An asparagine sits near the middle of this site on a TerB family tellurite resistance protein from Chryseobacterium, with a largely nonpolar patch beside it and charged residues toward either end. The starting design, a 66-residue minibinder, lays its second helix across this surface, while its first helix hydrogen-bonds to the target's backbone. All structures and binding effects here are computed, and none has been measured.

Target sequence: MGILFSTDTVRSLNKRQKLAMLTVVKTISDNATDSTKRLNQQKILTKYLSTFELNDIAMSNYEQHLIRIDLRSLTPNQRDYFIVMGHELLGSIQDRRLEDYNTLFEAFQSYGNITSSEFSGTIERLRGNSY

Starting binder: NKEAIKYHKEKIDEAKEHIKAAKEQLKNAKSKEEKEFAKDFLKFHKILYKFHLKHYKELLKEEAAN

Here is the predicted structure of the unmutated complex.
């Protein structure tokens, strides 16, 4: 059973916040280790593009120097959503080479400005059925 | 195989260009925000560079062994 978020969380995000989150996801998905993982990660990217009602043109127009500012502007609930996006994306490469997972996780942490303890703590809290 | 080797070589080249751009951004940064972005951008692409370089070398070694 996956982690679910209300539609209010998606509605609360402004366009720049959505684009910042999508840019991180796209960059990780563009760096997959093989064609099977690439396809799975592209499916995840496509799902979020549809959910956010955005497309590749909007992403190409996003000023990437704003990414840190836009990700810092997320409320706690919106940040939980972003962490779940990362969890879904990185989980698509789990069970392969732990080293590959750890490397791409580090890239996600760097771009997303997320600590390991924050990431795992958030996922554990959300899976605990407190929602 | 040859497709995977080509893929990782392409990503190495992309990461090199991004690292070069990040170093120039860091050198020219005038604000705290510009410096922080350039540092994150640099770190991010160095991670990707090492990732693709590792896979590229492994694939070349495997191809040579066959």
């Amino acid at each position: 059973m996956g982690i679910l978020f209300s539609t209010d969380t998606v509605r609360s995000l402004n366009k720049r916040q959505k684009l910042a989150m999508l840019t991180v996801v796209k960059t990780i998905s563009d760096n997959a280790t093989d064609s099977t993982k690439r396809l799975n990660q592209q499916k995840i990217l496509t799902k979020y593009l549809s959910t956010f009602e955005l497309n590749d043109i909007a992403m190409s127009n996003y000023e990437q120097h704003l990414i840190r500012i836009d990700l810092r502007s997320l409320t706690p609930n919106q940040r939980d959503y972003f962490i779940v996006m990362g969890h879904e994306l990185l989980g698509s490469i789990q069970d392969r080479r732990l080293e590959d997972y750890n490397t791409l996780f580090e890239a996600f942490q760097s771009y997303g400005n997320i600590t390991s303890s924050e990431f795992s703590g958030t996922i554990e809290r959300l899976r605990g059925n407190s929602y | 195989n040859k497709e995977a080797i080509k893929y990782h070589k392409e990503k190495i080249d992309e990461a090199k260009e991004h690292i070069k751009a990040a170093k120039e951004q860091l050198k020219n940064a005038k604000s705290k925000e510009e410096k922080e972005f350039a540092k994150d951008f640099l770190k991010f692409h160095k991670i990707l560079y090492k990732f693709h370089l590792k896979h590229y070398k492994e694939l070349l070694k495997e191809e040579a062994a066959n």

Each mutant carries swaps in the binder and is compared with the parent, the best design up to that point.

F37R+L48Y comes out far behind in the prediction. In the parent, F37 rests against target Q64 and H65, and L48 against target N31. The mutant cannot be placed reliably, so its contacts are unknown, though either the added charge or the bulkier ring could disturb that packing.

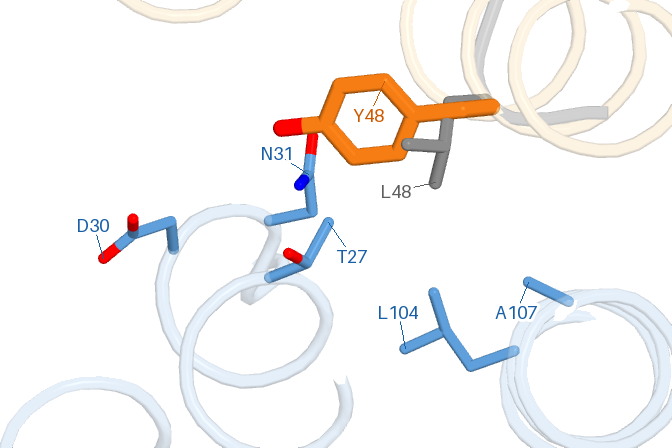
L48Y overlaid on the parent's pose, with the old side chain gray, the new one orange and target residues, including T27, N31 and L104, blue. These views use one predicted model apiece and draw its polar contacts as dashes; only those that persist from model to model count as bonds in the text.

D40Q+F41H leaves predicted binding about the same. The salt bridge from D40 to target R68 gives way to glutamine packing on R68 and a hydrogen bond to the backbone of target S110, perhaps an even trade. F41 only grazes target Q64 and Y111, and H41 has no lasting contact.

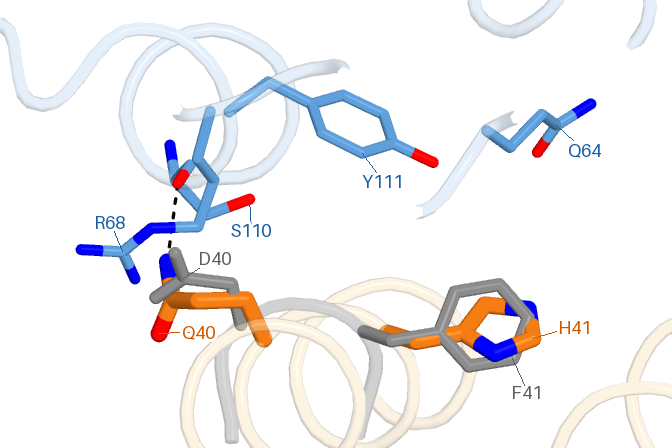
D40Q+F41H with target Q64, R68, S110 and Y111.

K16Q+F44L is predicted to improve binding greatly and becomes the parent. Position 16 makes no steady contact either way, which points to 44 as the likelier cause. Leucine keeps the phenylalanine's contacts with target T27, A107 and Y111 while giving up I28, and its smaller size may let the helix settle more comfortably.

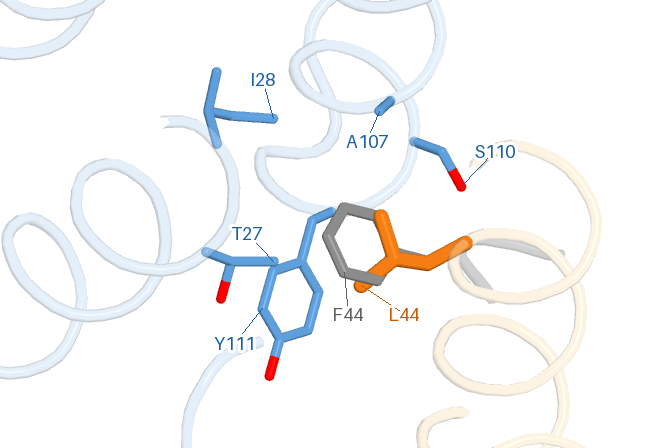
F44L among target T27, I28, A107 and Y111.

With E33V+K54R, the modelled interface improves, and both swaps are carried forward. Valine lies against target I69 as the glutamate does, but offers it a nonpolar partner. Arginine retains the lysine's salt bridge to target E99 and adds one to D100, although the like-charged target R97 stays close. Either change could supply the gain.

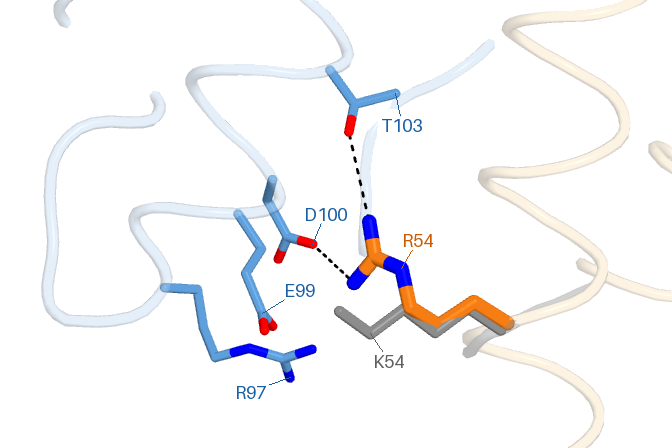
K54R near target R97, E99 and D100.

E36F+E58A is predicted to impair binding severely. F36 still leans on target R68 but cannot form the glutamate's salt bridges to R68 and R72, and A58 loses the bridge to target R97. Charge pairing thus disappears at both ends of the interface, and this mutant alone cannot show which loss matters.

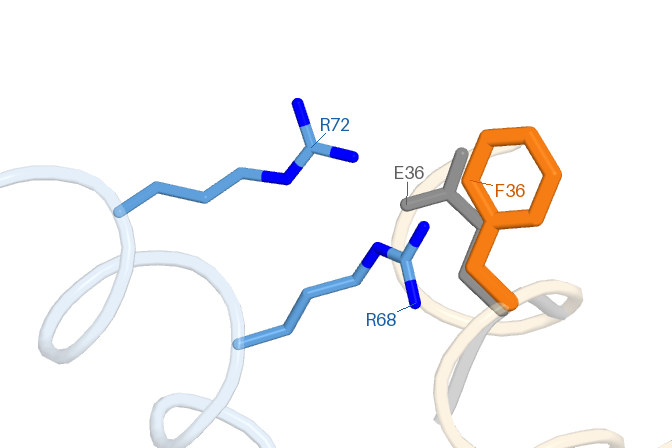
E36F beside target R68 and R72.

K11R+L44Y falls far behind the parent in the prediction. R11 loses the lysine's hydrogen bond to the backbone of target D30. Y44 keeps the leucine's neighbours and adds hydrogen bonds with target T27 and S110, yet binder H8, V33 and E36 all lose contacts. A large ring at 44 may shift the whole binder.

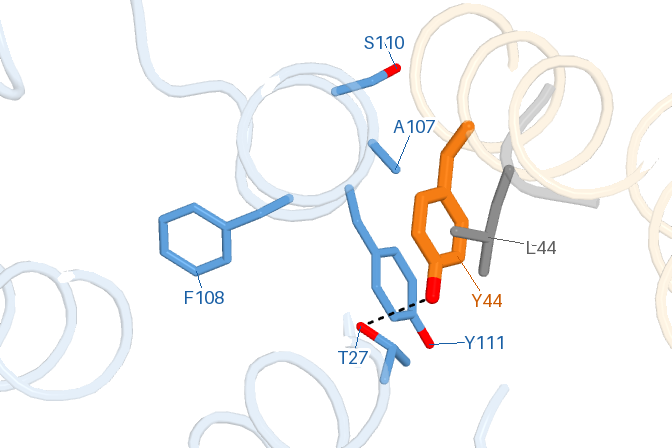
L44Y with target T27, A107, S110 and Y111.

E36D+D40S comes out roughly level in the prediction, so the parent stays. The shorter D36 gives up the salt bridges to target R68 and R72, while S40 replaces the aspartate's bridge to R68 with a hydrogen bond and packing. These charge pairs appear dispensable, which casts suspicion on E58A, or the ring at 36, in E36F+E58A.

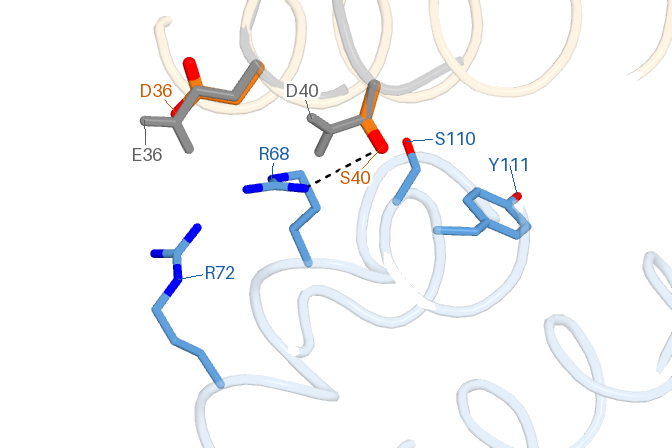
E36D+D40S near target R68, R72, S110 and Y111.

Under V33E+H52D, the modelled interface deteriorates sharply. E33 loses the valine's contact with target I69, and D52 scarcely reaches target N31, where the histidine both packs and hydrogen-bonds. Binder H8 and K11 also lose their bonds to the target backbone. Since earlier parents tolerate glutamate at 33, H52D is the stronger suspect.

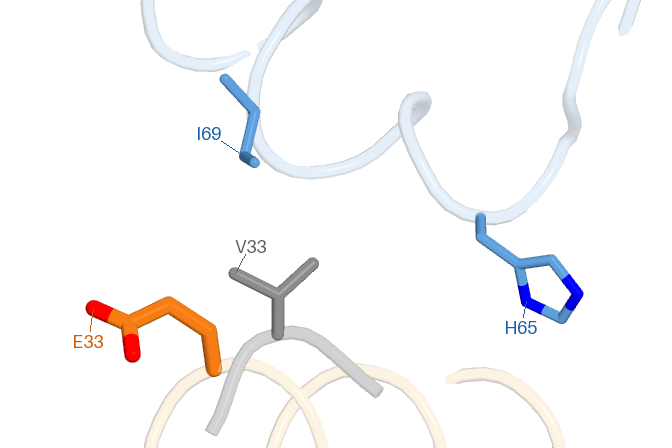
V33E beside target H65 and I69.

F37S+K43R brings a large drop in predicted binding. In this parent, F37 spreads over target Q64, H65, I67 and Y111, whereas serine reaches only H65, bonding to its backbone. R43 turns a glancing contact with target S110 into packing and a hydrogen bond. The new polar contacts probably cannot replace the ring's broad coverage.

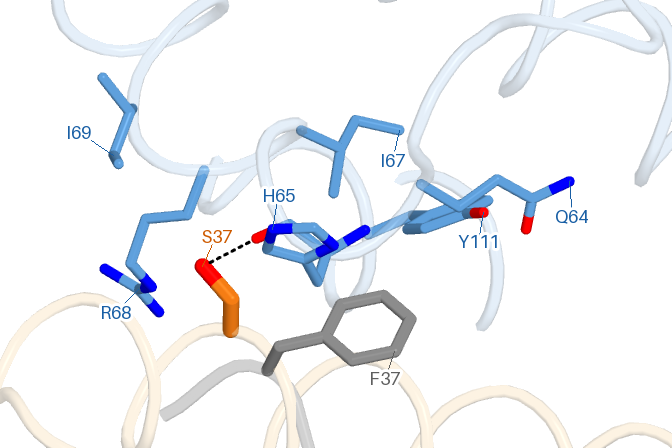
F37S among target Q64, H65, I67 and Y111.

For L44I+L48V, the prediction is much worse. I44 leaves target T27 and A107 and lies against S110 and Y111, while V48 still meets target N31. Both new side chains branch next to the backbone, which may suit the helix and this surface less well than leucine does.

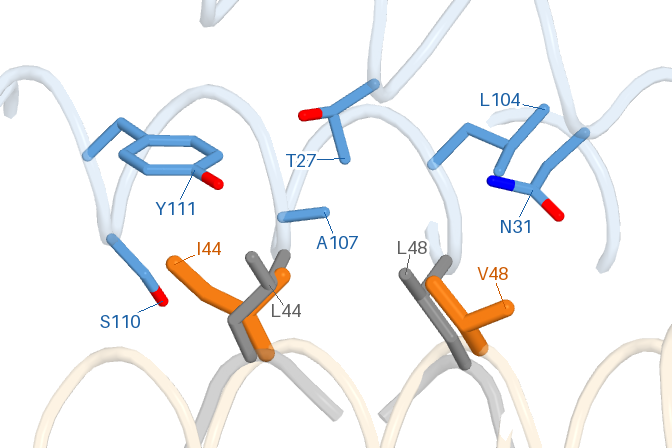
L44I+L48V with target T27, N31, A107, S110 and Y111.

E34K+E36Q comes out ahead in the prediction and is the new parent. Position 34, previously without a steady partner, now touches target H65, as does binder V33. Q36 stays against target R68 without the glutamate's salt bridges. The added packing around H65 may explain the gain, though neither swap is tested alone.

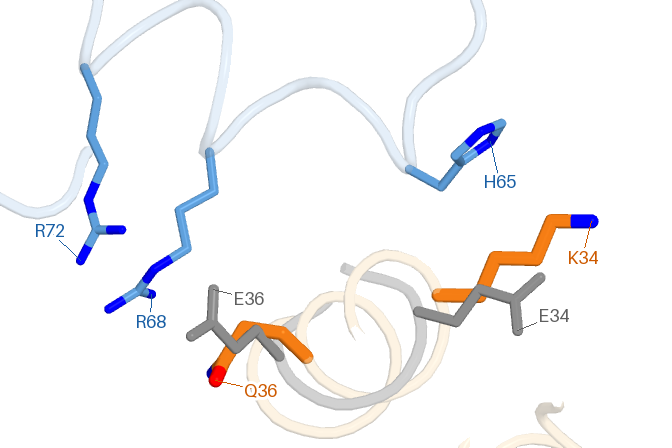
E34K+E36Q near target H65, R68 and R72.

F41W+R54K makes little difference to predicted binding and is not kept. Tryptophan sits against target Y111 just as phenylalanine does. Lysine holds the salt bridge to target E99 but drops the one to D100, and binder H55 picks up target T33. Small gains and losses may cancel.

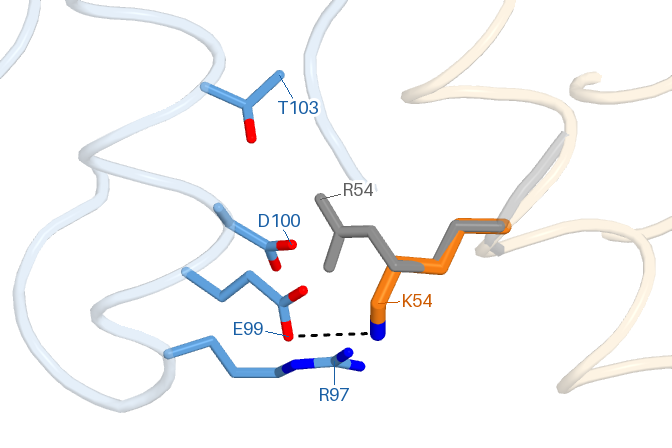
R54K with target R97, E99 and D100.

With K43T+L48A, the modelled interface deteriorates badly. T43 loses the lysine's contact with target S110, and A48 hardly reaches target N31. Binder F37 and F41 also come away from target Y111, suggesting that the shorter side chains alter how the helix is seated.

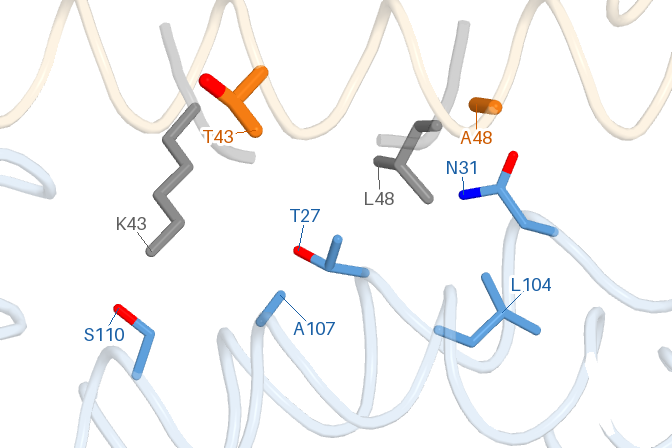
K43T+L48A with target T27, N31, L104 and S110.

F41L+L48N is predicted to impair binding greatly. L41 only brushes target Y111, on which the parent's ring rests. N48 keeps contact with target N31 and adds a hydrogen bond, but binder L44, I47 and F51 each lose some packing. A polar amide may be a poor fit amid these nonpolar neighbours.

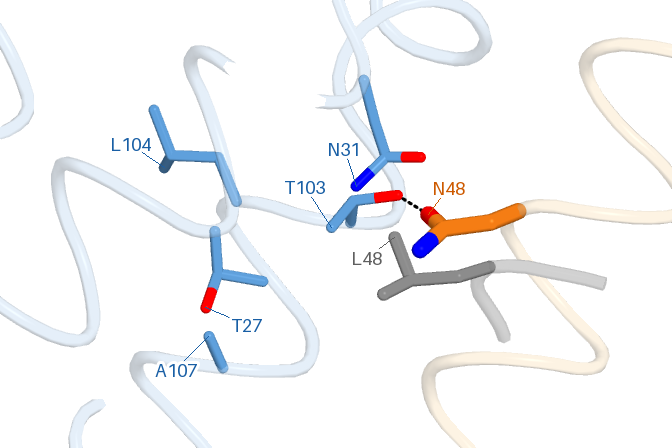
L48N among target T27, N31, T103, L104 and A107.

H8F+L48A lands far behind in the prediction. The parent's H8 hydrogen-bonds to the backbone of target T33, which a phenylalanine side chain cannot do, and alanine removes most of the bulk that meets target N31. No dependable pose emerges, so this explanation rests on the parent's contacts alone.

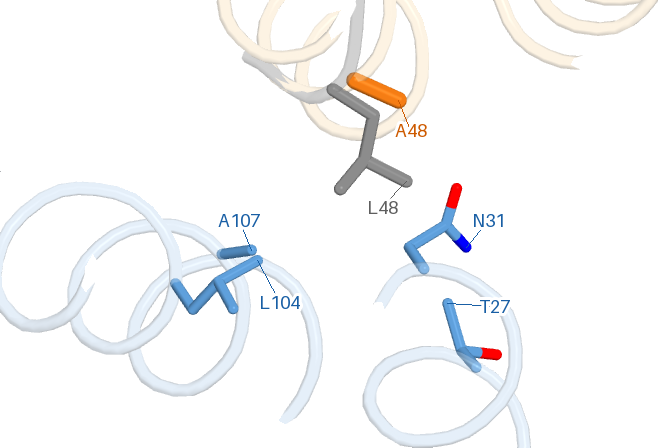
L48A overlaid on the parent's pose, near target T27, N31, L104 and A107.

L48A+R54A weakens predicted binding by a wide margin. The swaps cut back the leucine lying against target N31 and the arginine that bridges to target E99 and D100. Both losses are plausible causes, but the mutant's placement is too uncertain to read new contacts from.

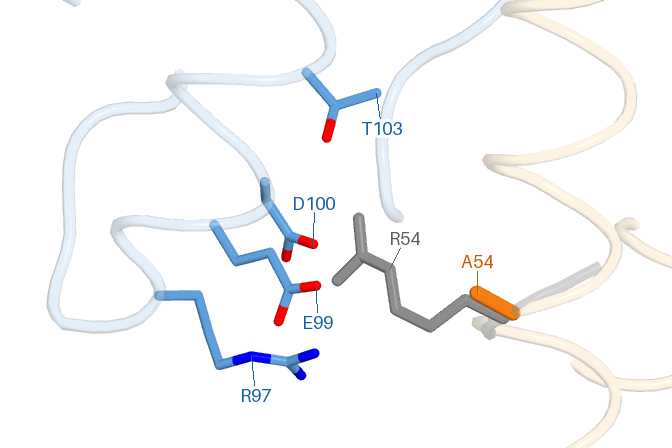
R54A overlaid on the parent's pose, near target R97, E99 and D100.

V33A+L48V trails far behind the parent in the prediction. A33 loses target I69 and only skims H65, and binder F41 parts from target Y111. V48 still touches target N31, so its own contacts do not explain the drop, although valine may fill the space less well than leucine.

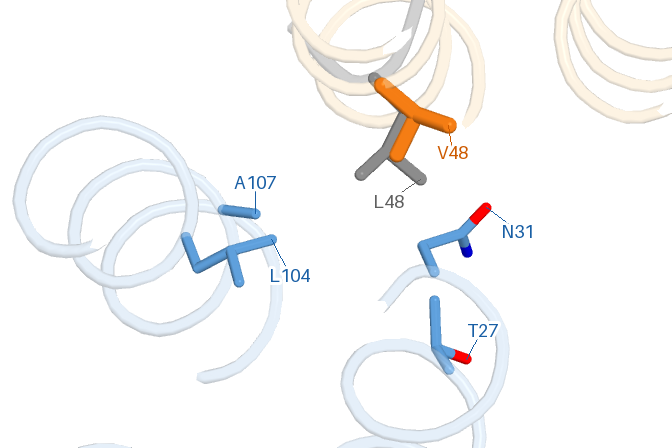
L48V with target T27, N31, L104 and A107.

The best design overall is the E34K+E36Q mutant, which differs from the start by K16Q+E33V+E34K+E36Q+F44L+K54R. It comes out far ahead of the starting binder in the prediction, and its interface is modelled with confidence.

Final binder: NKEAIKYHKEKIDEAQEHIKAAKEQLKNAKSKVKKQFAKDFLKLHKILYKFHLRHYKELLKEEAAN

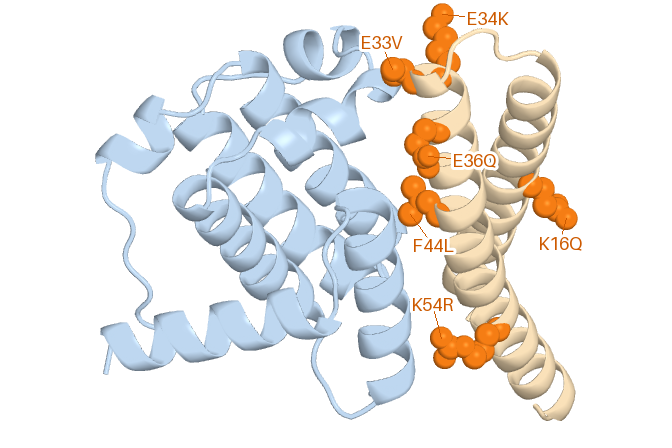
The final complex, with the target pale blue, the binder pale orange and the side chains that differ from the start as orange spheres.

The predictions favor a closely fitted nonpolar stripe along the binder's second helix: F37 over target Q64, H65, I67 and Y111, leucine at 44 against target T27, A107 and Y111, and leucine at 48 against target N31. Every mutant that replaces L48 falls far behind, although each also carries another swap. Binder I47 and F51 extend the stripe but are untested.

Around this core, the favored binder has H52 bonded to target N31, and Y7, H8 and K11 bonded to the target backbone. At one end, V33 and K34 cover target H65. At the other, a positive residue at 54 meets target E99, and E58 meets target R97. Positions 36 and 40 accept neutral polar side chains near target R68. The changes to avoid, as far as paired swaps can show, are an aromatic ring or isoleucine at 44, a smaller, polar or aromatic residue at 48, serine or arginine at 37, and aspartate at 52.